# Substitutions in a nanobody against a sigma-70 region 4 protein

The surface covered by this nanobody is mostly helical, with several glutamates lying near a pair of phenylalanines. It belongs to an RNA polymerase sigma-70 region 4 domain-containing protein from an Oscillospiraceae bacterium.

Target sequence: MDKQEQKKQYLSAYLLQEAKIERLKRMIDKNPANEKLYKEYIEKSQKIRTEIEEKISAVDDELLSELLFQKYVFGHTLEQVGYIINYSKRQTERLHRKALEKLIL

Starting nanobody: QVQLAESGGGLVQPGGSLRLSCSASGGTDDIFRMGWYRQAPGKQRELVASIILLSKDYTNYADSVKGRFTISRDNVEKRVYLEMNNLKPEDTAVYYCNARTRRGYYWGQGTQVTVSS

Predicted structure:
């Protein structure tokens, strides 16, 4: 797997962890007896989200960091990100590749 | 819609201190980053300091202000502060507050900071 694909896979975990946290919260409501176990899983998922946020915030370019938050934390397509940051689709794709290059795992 | 209001600018002697404040109002719930930018006459607007508001606070500073300026926020309201210490003539600029949301960018009107004898 090349470095760009590894970084995309890493960043894509953010929304998966959000969905997992929401499911675990509902499982606590349904089965209070397992609350401690489910809270341990929630804490682990929250740590993964925080790590991803830290990595994106460390990108040494404000626009590139913004692009990564919009795509991977807020779940926008690159086309939608382009509208948000005022760049064409092609320019946004180029910026996305640059952002992944600057991301340090 | 997000509206930003800056305050705290003024005239100060070299070595002095100022505290800028920026209040956000309107649709503030999805603000994830607030920051300060500055623009001196004839120069491009540049980032001074920013704070990202997600799982926790993540701060960033321009190299030229590290150790002298501190960005912080109110724990309850969408308000950010810029504490500026050991001010220098080259810090003279209009300082703009910026907020970033899922939908776009919002700017304040700016507040003048002048560092002069």
């Amino acid at each position: 797997m090349d470095k760009q694909e590894q970084k995309k896979q890493y960043l894509s975990a953010y929304l998966l962890q959000e969905a997992k946290i929401e499911r675990l919260k509902r499982m606590i409501d349904k089965n209070p007896a397992n609350e401690k176990l489910y809270k341990e899983y929630i804490e682990k998922s929250q740590k993964i989200r925080t790590e991803i946020e830290e990595k994106i915030s460390a990108v040494d370019d404000e626009l590139l960091s913004e692009l990564l938050f919009q795509k991977y934390v807020f779940g926008h397509t690159l086309e939608q990100v382009g509208y948000i940051i005022n760049y064409s689709k092609r320019q946004t794709e180029r910026l996305h590749r640059k952002a992944l290059e600057k991301l340090i795992l | 819609q997000v509206q930003l209001a800056e305050s705290g600018g003024g005239l100060v002697q070299p070595g002095g201190s100022l505290r800028l404040s920026c209040s956000a109002s309107g649709g503030t719930d999805d603000i994830f980053r607030m920051g300060w930018y500055r623009q001196a006459p004839g120069k491009q607007r540049e980032l001074v300091a920013s704070i990202i508001l997600l799982s926790k606070d993540y701060t960033n500073y321009a190299d030229s202000v590290k150790g002298r300026f501190t960005i912080s926020r109110d724990n309850v309201e969408k308000r950010v502060y810029l504490e500026m210490n050991n001010l220098k003539p080259e810090d003279t600029a209009v300082y703009y507050c910026n907020a970033r949301t899922r939908r776009g960018y919002y700017w304040g009107q700016g507040t003048q900071v002048t560092v002069s004898s």

All structures and binding effects described here are computed predictions, not laboratory measurements. Numbering is sequential along each chain, not by an antibody scheme. Every substitution is in the binder, and each mutant is built from and compared with the baseline, the best design so far.

## Arginine 33 to tyrosine, tyrosine 58 to lysine

Arg33, in CDR1, hydrogen-bonds to target Ser65. Tyr58, in CDR2, lies against target Glu53, Glu54 and Ser57 and hydrogen-bonds to Glu53 and the Thr50 backbone. The predicted outcome is a large loss of affinity. No reliable complex emerges, so the contacts cannot show which substitution is responsible.

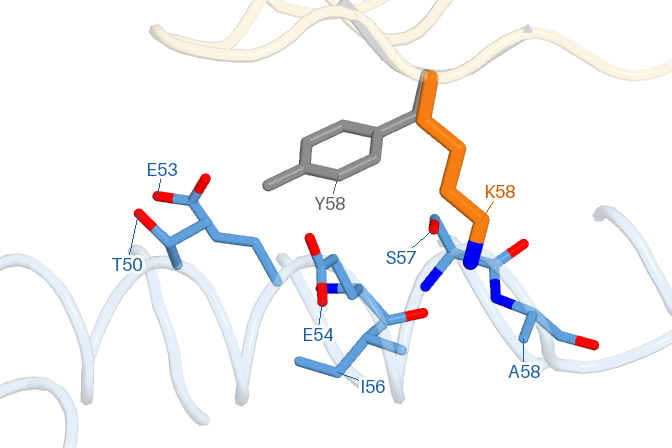
Tyrosine 58 to lysine, overlaid on the baseline pose, with the old side chain gray, the new orange, and target residues including Glu53 and Glu54 blue. Each close-up shows one of several predicted models, with close polar atoms joined by dashes; the text follows the consensus of the predictions, so the two can differ.

## Tyrosine 58 to glutamate, tyrosine 105 to asparagine

Tyr58 rests on two target glutamates, while Tyr105, in CDR3, grazes target Glu66, Ile84 and Ile85. Introduced together, the substitutions severely impair predicted binding. The pose is uncertain, but Glu58 would plausibly be repelled by its acidic neighbors.

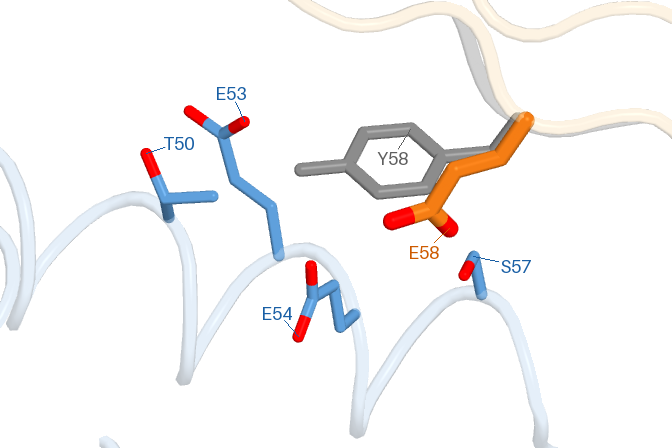
Tyrosine 58 to glutamate, overlaid on the baseline pose beside target Glu53 and Glu54.

## Tyrosine 58 to phenylalanine

This substitution removes the hydroxyl from a residue that hydrogen-bonds to target Thr50 and Glu53. The modelled interaction is essentially unaffected, and the baseline stands. Phe58 keeps the packing without those bonds, suggesting that they are dispensable. Elsewhere, binder Asn60 gains a bond to the target Ser57 backbone, and binder Lys56 loses its salt bridge to target Glu54.

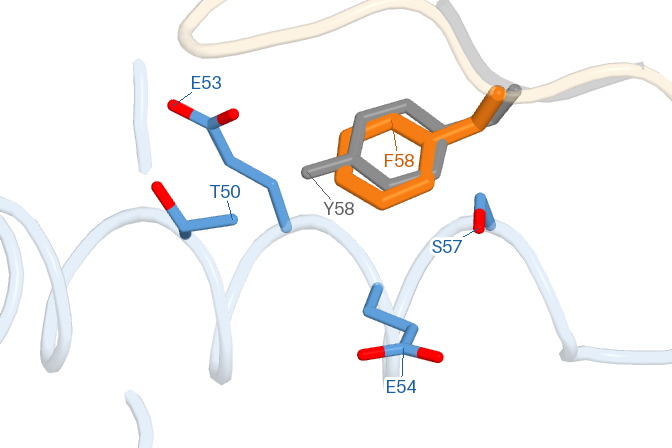
Tyrosine 58 to phenylalanine, with target Thr50, Glu53, Glu54 and Ser57.

## Leucine 54 to threonine, tyrosine 58 to methionine

Leu54, in CDR2, touches target Phe69 and Phe74 and, like Tyr58, target Glu53. Carrying both substitutions, the nanobody is predicted to bind far worse than the baseline. It cannot be placed reliably; the small, polar threonine may cover the phenylalanines poorly.

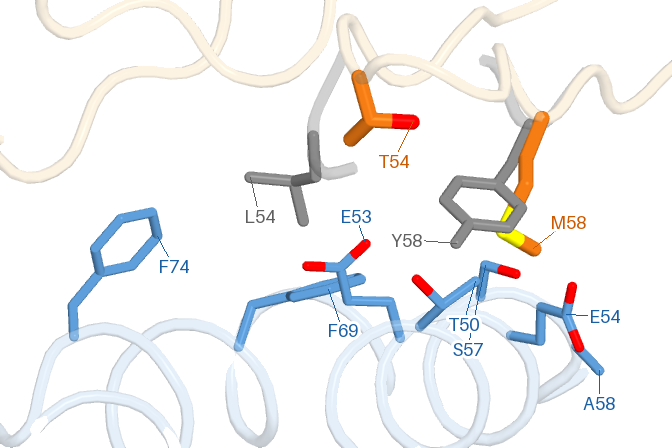
Leucine 54 to threonine and tyrosine 58 to methionine, overlaid on the baseline pose near target Glu53, Phe69 and Phe74.

## Phenylalanine 32 to tyrosine, tyrosine 58 to isoleucine

Phe32, in CDR1, sits against target Phe69 and Phe74, and Tyr58 spans target Thr50 to Ser57. The prediction is a gain of affinity, and this mutant becomes the baseline. Tyr32 keeps the aromatic contacts and Ile58 rests on target Glu53 and Glu54, although binder Lys56 loses its salt bridge. Nonpolar packing apparently suffices at 58, but neither substitution can be credited alone.

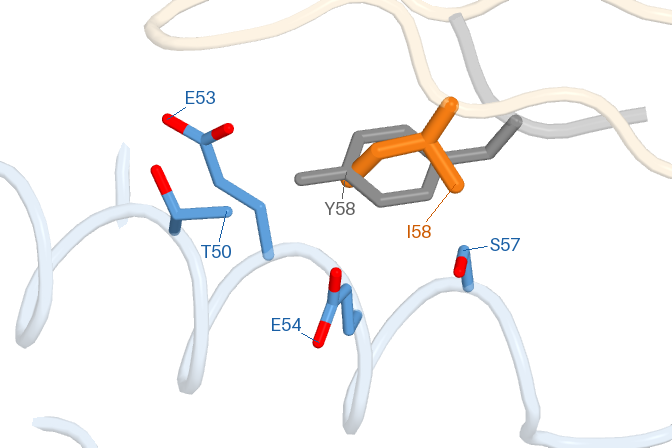
Tyrosine 58 to isoleucine, with target Glu53 and Glu54.

## Tyrosine 32 to aspartate, tyrosine 105 to threonine

Tyr32 meets both target phenylalanines, and Tyr105 now leans on target Glu66. In this binder, the pair greatly weakens predicted binding. No dependable pose results, perhaps because aspartate puts negative charge beside nonpolar rings and a glutamate.

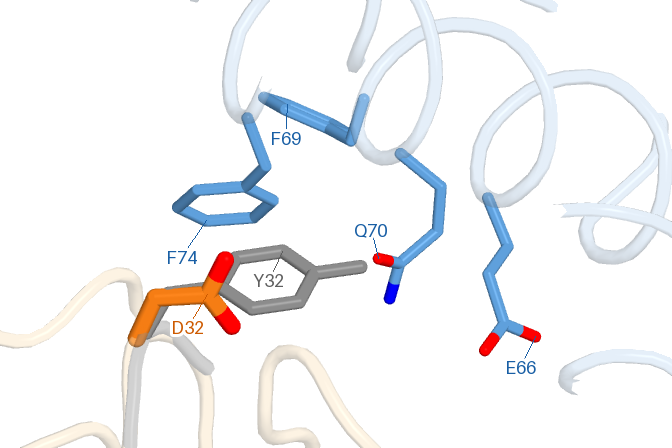
Tyrosine 32 to aspartate, overlaid on the baseline pose near target Glu66, Phe69 and Phe74.

## Serine 55 to threonine

Ser55, in CDR2, touches target Arg49 and hydrogen-bonds to target Thr50 and Glu53. The modelled interaction benefits, and Thr55 joins the baseline. Threonine retains the bonds and adds packing against Thr50 and Glu53, probably through its extra methyl group. Salt bridges also form from binder Arg33 and Lys56 to target Glu62 and Glu54, respectively.

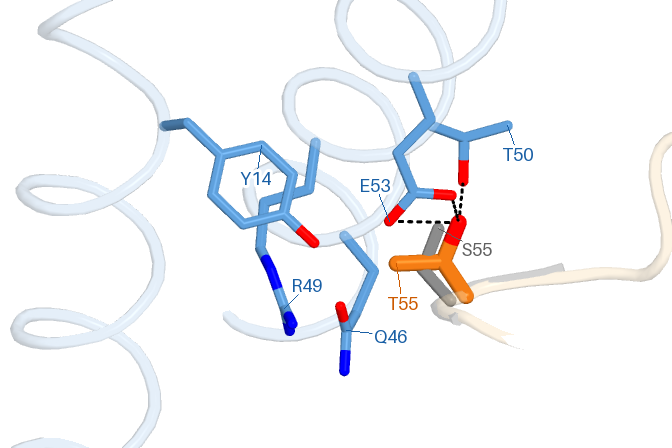
Serine 55 to threonine, with target Arg49, Thr50 and Glu53.

## Leucine 54 to lysine, tyrosine 105 to isoleucine

Leu54 contacts target Glu53, Phe69 and Phe74; Tyr105 contacts target Glu66. This mutant is expected to bind worse than the baseline. Ile105 keeps its contact. Lys54 forms a salt bridge with target Glu18 but leaves Phe69 and approaches the target's positive Arg49, while binder Thr55 loses hold of target Thr50. These costs may outweigh the new bridge.

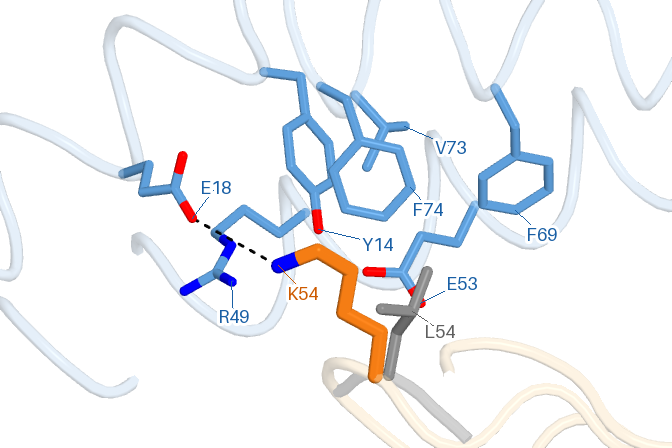
Leucine 54 to lysine, with target Glu18, Arg49 and Phe74.

## Isoleucine 52 to valine, arginine 102 to tyrosine

Ile52, in CDR2, touches target Phe69. Arg102, in CDR3, lies on target Phe74 and makes a backbone hydrogen bond to target His76. Predicted affinity is about unchanged, and neither substitution is kept. All these contacts survive, which suggests some freedom in the side chains that make them.

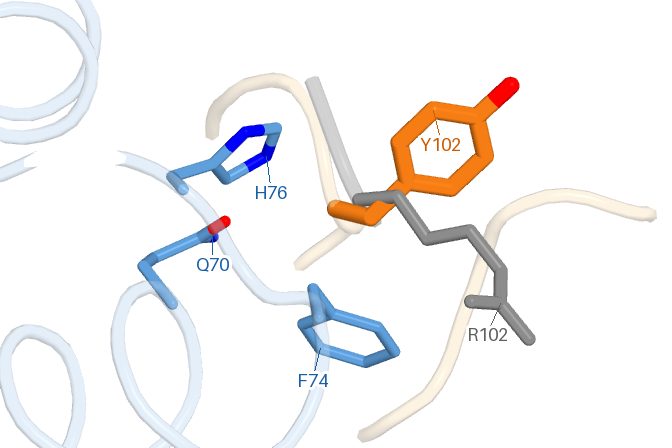
Arginine 102 to tyrosine, with target Phe74 and His76.

## Threonine 55 to leucine, isoleucine 58 to valine

Thr55 hydrogen-bonds to target Thr50 and Glu53, and Ile58 covers target Glu53 and Glu54. Together, the substitutions sharply impair computed binding. Leu55 keeps the backbone bond to Glu53 but has no hydroxyl for the others, and the shorter Val58 only brushes the target. Either loss could contribute.

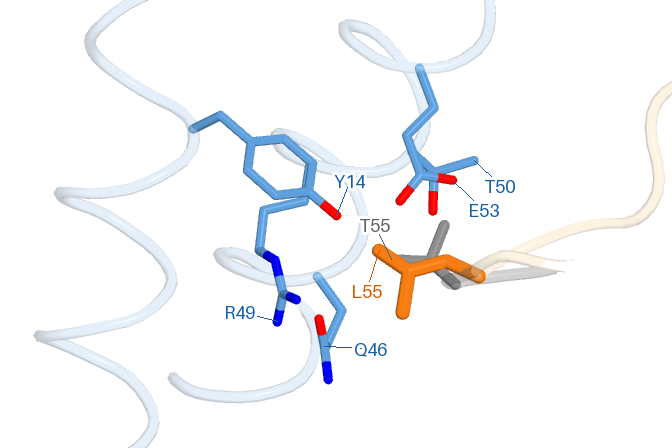
Threonine 55 to leucine, with target Arg49, Thr50 and Glu53.

## Leucine 54 to tyrosine

Leu54 sits among target Glu53, Phe69 and Phe74. With tyrosine there, the predicted interaction suffers greatly. The ring reaches target Tyr14 and Val73 but gives up Phe69, and binder Thr55 loses its packing on target Thr50 and its backbone bond to Glu53. The extra bulk seems to unseat the loop.

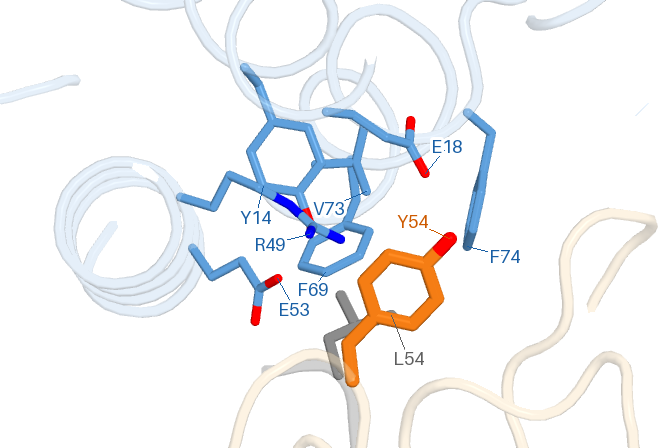
Leucine 54 to tyrosine, with target Tyr14, Phe69, Val73 and Phe74.

## Threonine 101 to asparagine, arginine 102 to tyrosine

These CDR3 residues make backbone hydrogen bonds to target Gln70 and His76, respectively. With both replaced, the nanobody is predicted to bind worse than the baseline. The Gln70 bond persists, but the His76 bond and the salt bridge of binder Arg33 disappear. Since Tyr102 is tolerated alongside Val52, Asn101 or the combination is the likelier cause.

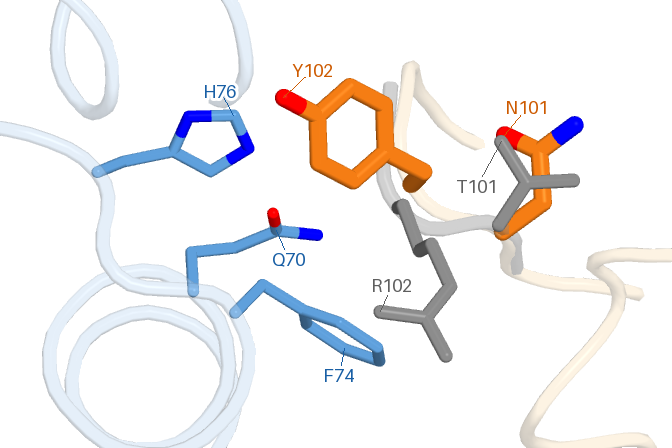
Threonine 101 to asparagine and arginine 102 to tyrosine, with target Gln70, Phe74 and His76.

## Tyrosine 32 to phenylalanine, arginine 103 to lysine

In this baseline Tyr32 also hydrogen-bonds to target Glu66, and Arg103, in CDR3, skims target Ile84. The computed outcome is a loss of affinity. Phe32 keeps the aromatic packing, and Lys103 makes only glancing contacts. The missing hydroxyl bond may matter, though its effect is not isolated.

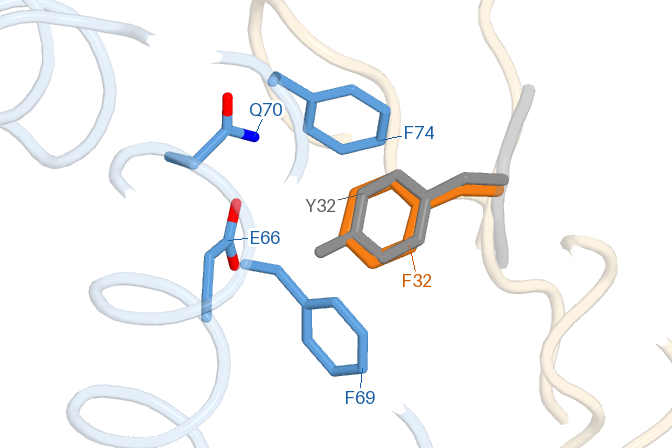
Tyrosine 32 to phenylalanine, with target Glu66, Phe69 and Phe74.

## Tyrosine 32 to arginine, tyrosine 105 to phenylalanine

Both tyrosines contact target Glu66, and Tyr32 also meets the phenylalanine pair. Once introduced, these substitutions severely impair modelled binding. No trustworthy pose is found. Removing the ring at 32 is the more drastic change and the more probable cause.

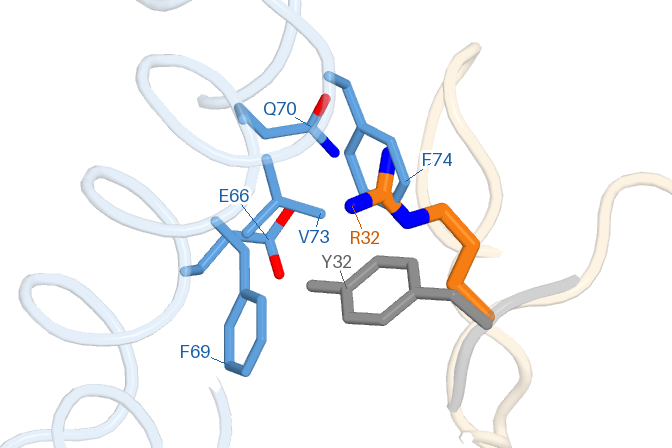
Tyrosine 32 to arginine, overlaid on the baseline pose near target Glu66, Phe69 and Phe74.

## Leucine 54 to aspartate

Leu54 presents a nonpolar surface to target Glu53, Phe69 and Phe74. The predicted interaction suffers badly, leaving no convincing pose. Aspartate probably both forfeits hydrophobic packing and repels Glu53.

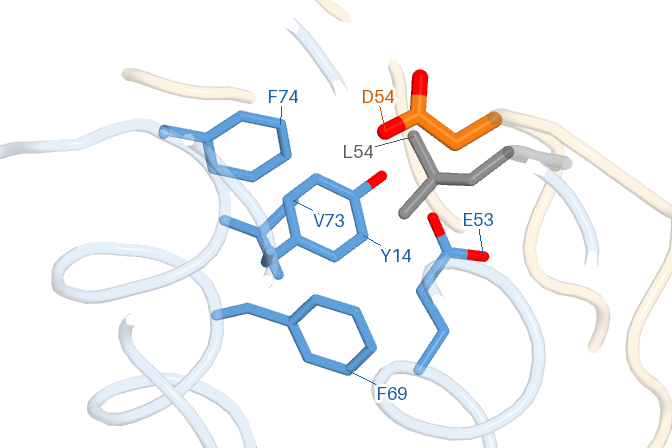
Leucine 54 to aspartate, with target Glu53, Phe69 and Phe74.

## Isoleucine 58 to leucine, arginine 100 to asparagine

Ile58 rests on target Glu53 and Glu54, while Arg100, in CDR3, forms salt bridges with target Glu62 and Glu66. This mutant is expected to bind far worse than the baseline. Leu58 retains the packing, but Asn100 offers only a hydrogen bond to Glu66, and binder Arg33 loses its bridge too. Lost charge pairing is the likely explanation.

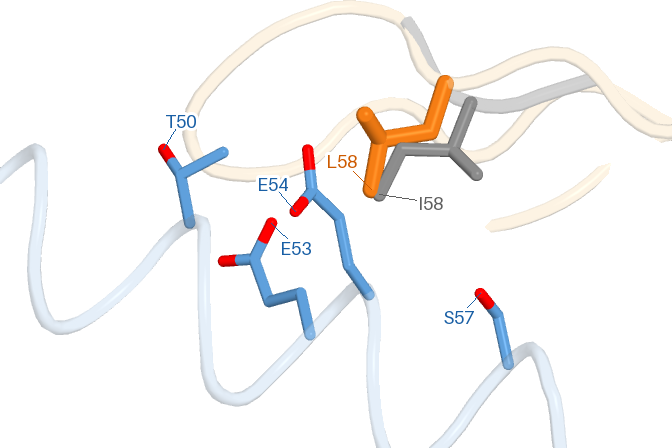
Isoleucine 58 to leucine, with target Glu53 and Glu54.

## Leucine 54 to histidine, isoleucine 58 to serine

Both residues contact target Glu53, with Leu54 also reaching the phenylalanines. The prediction is a large drop in affinity. The binder has no well-defined placement, possibly because two nonpolar contacts turn polar at once.

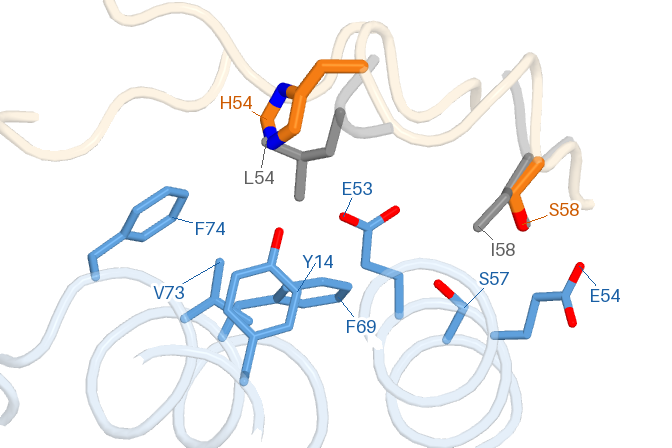
Leucine 54 to histidine and isoleucine 58 to serine, overlaid on the baseline pose near target Glu53, Phe69 and Phe74.

## Arginine 33 to lysine, tyrosine 105 to glutamine

Arg33 forms a salt bridge with target Glu62, and Tyr105 lies against target Glu66. In this binder, the substitutions improve predicted binding, and both are kept. Neither new residue touches the target consistently, and binder Tyr32 loses its bond to Glu66, so that bond appears inessential. The contacts do not explain the gain.

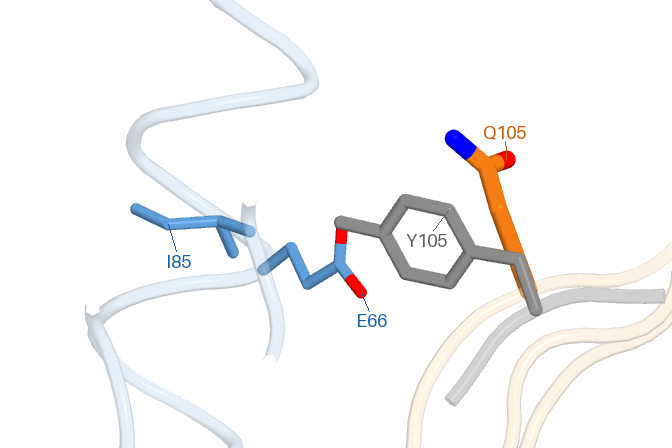
Tyrosine 105 to glutamine, with target Glu66 and Ile85.

## The resulting design and what the target wants

The best design carries Tyr32, Lys33, Thr55, Ile58 and Gln105 and is predicted to bind far better than the starting nanobody.

Its sequence: QVQLAESGGGLVQPGGSLRLSCSASGGTDDIYKMGWYRQAPGKQRELVASIILLTKDITNYADSVKGRFTISRDNVEKRVYLEMNNLKPEDTAVYYCNARTRRGQYWGQGTQVTVSS

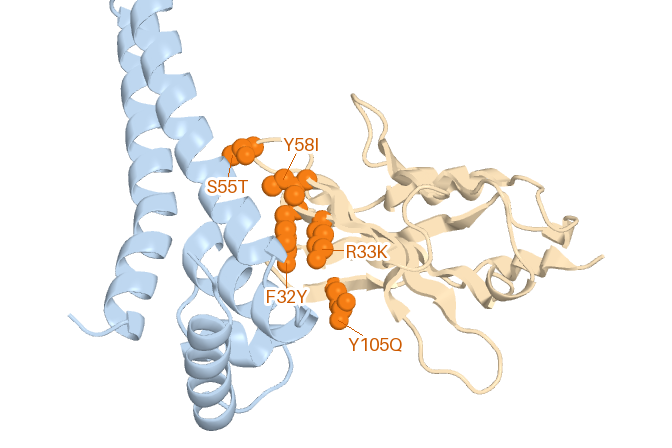
The whole complex, with the target pale blue, the binder pale orange and the side chains that differ from the start as orange spheres.

The predictions favor covering target Phe69 and Phe74 with an aromatic residue at binder position 32, preferably tyrosine, an aliphatic one at 52 and leucine at 54. Along the target helix bearing Thr50 and Glu53, they favor threonine at binder position 55, which both packs and hydrogen-bonds, and isoleucine or an aromatic ring at 58. Target Glu62 and Glu66 appear to want the positive charge of binder Arg100, supported by the untested framework residue Tyr37. Binder positions 101 and 102 add backbone hydrogen bonds, while Lys33 and Gln105 are favored as a pair without steady contacts.

The clearest choices to avoid are aspartate and the bulky tyrosine at binder position 54. Double mutants argue, less directly, against charge at 32 or 58, small side chains at 58, and removing the hydroxyl at 55 or the charge at 100.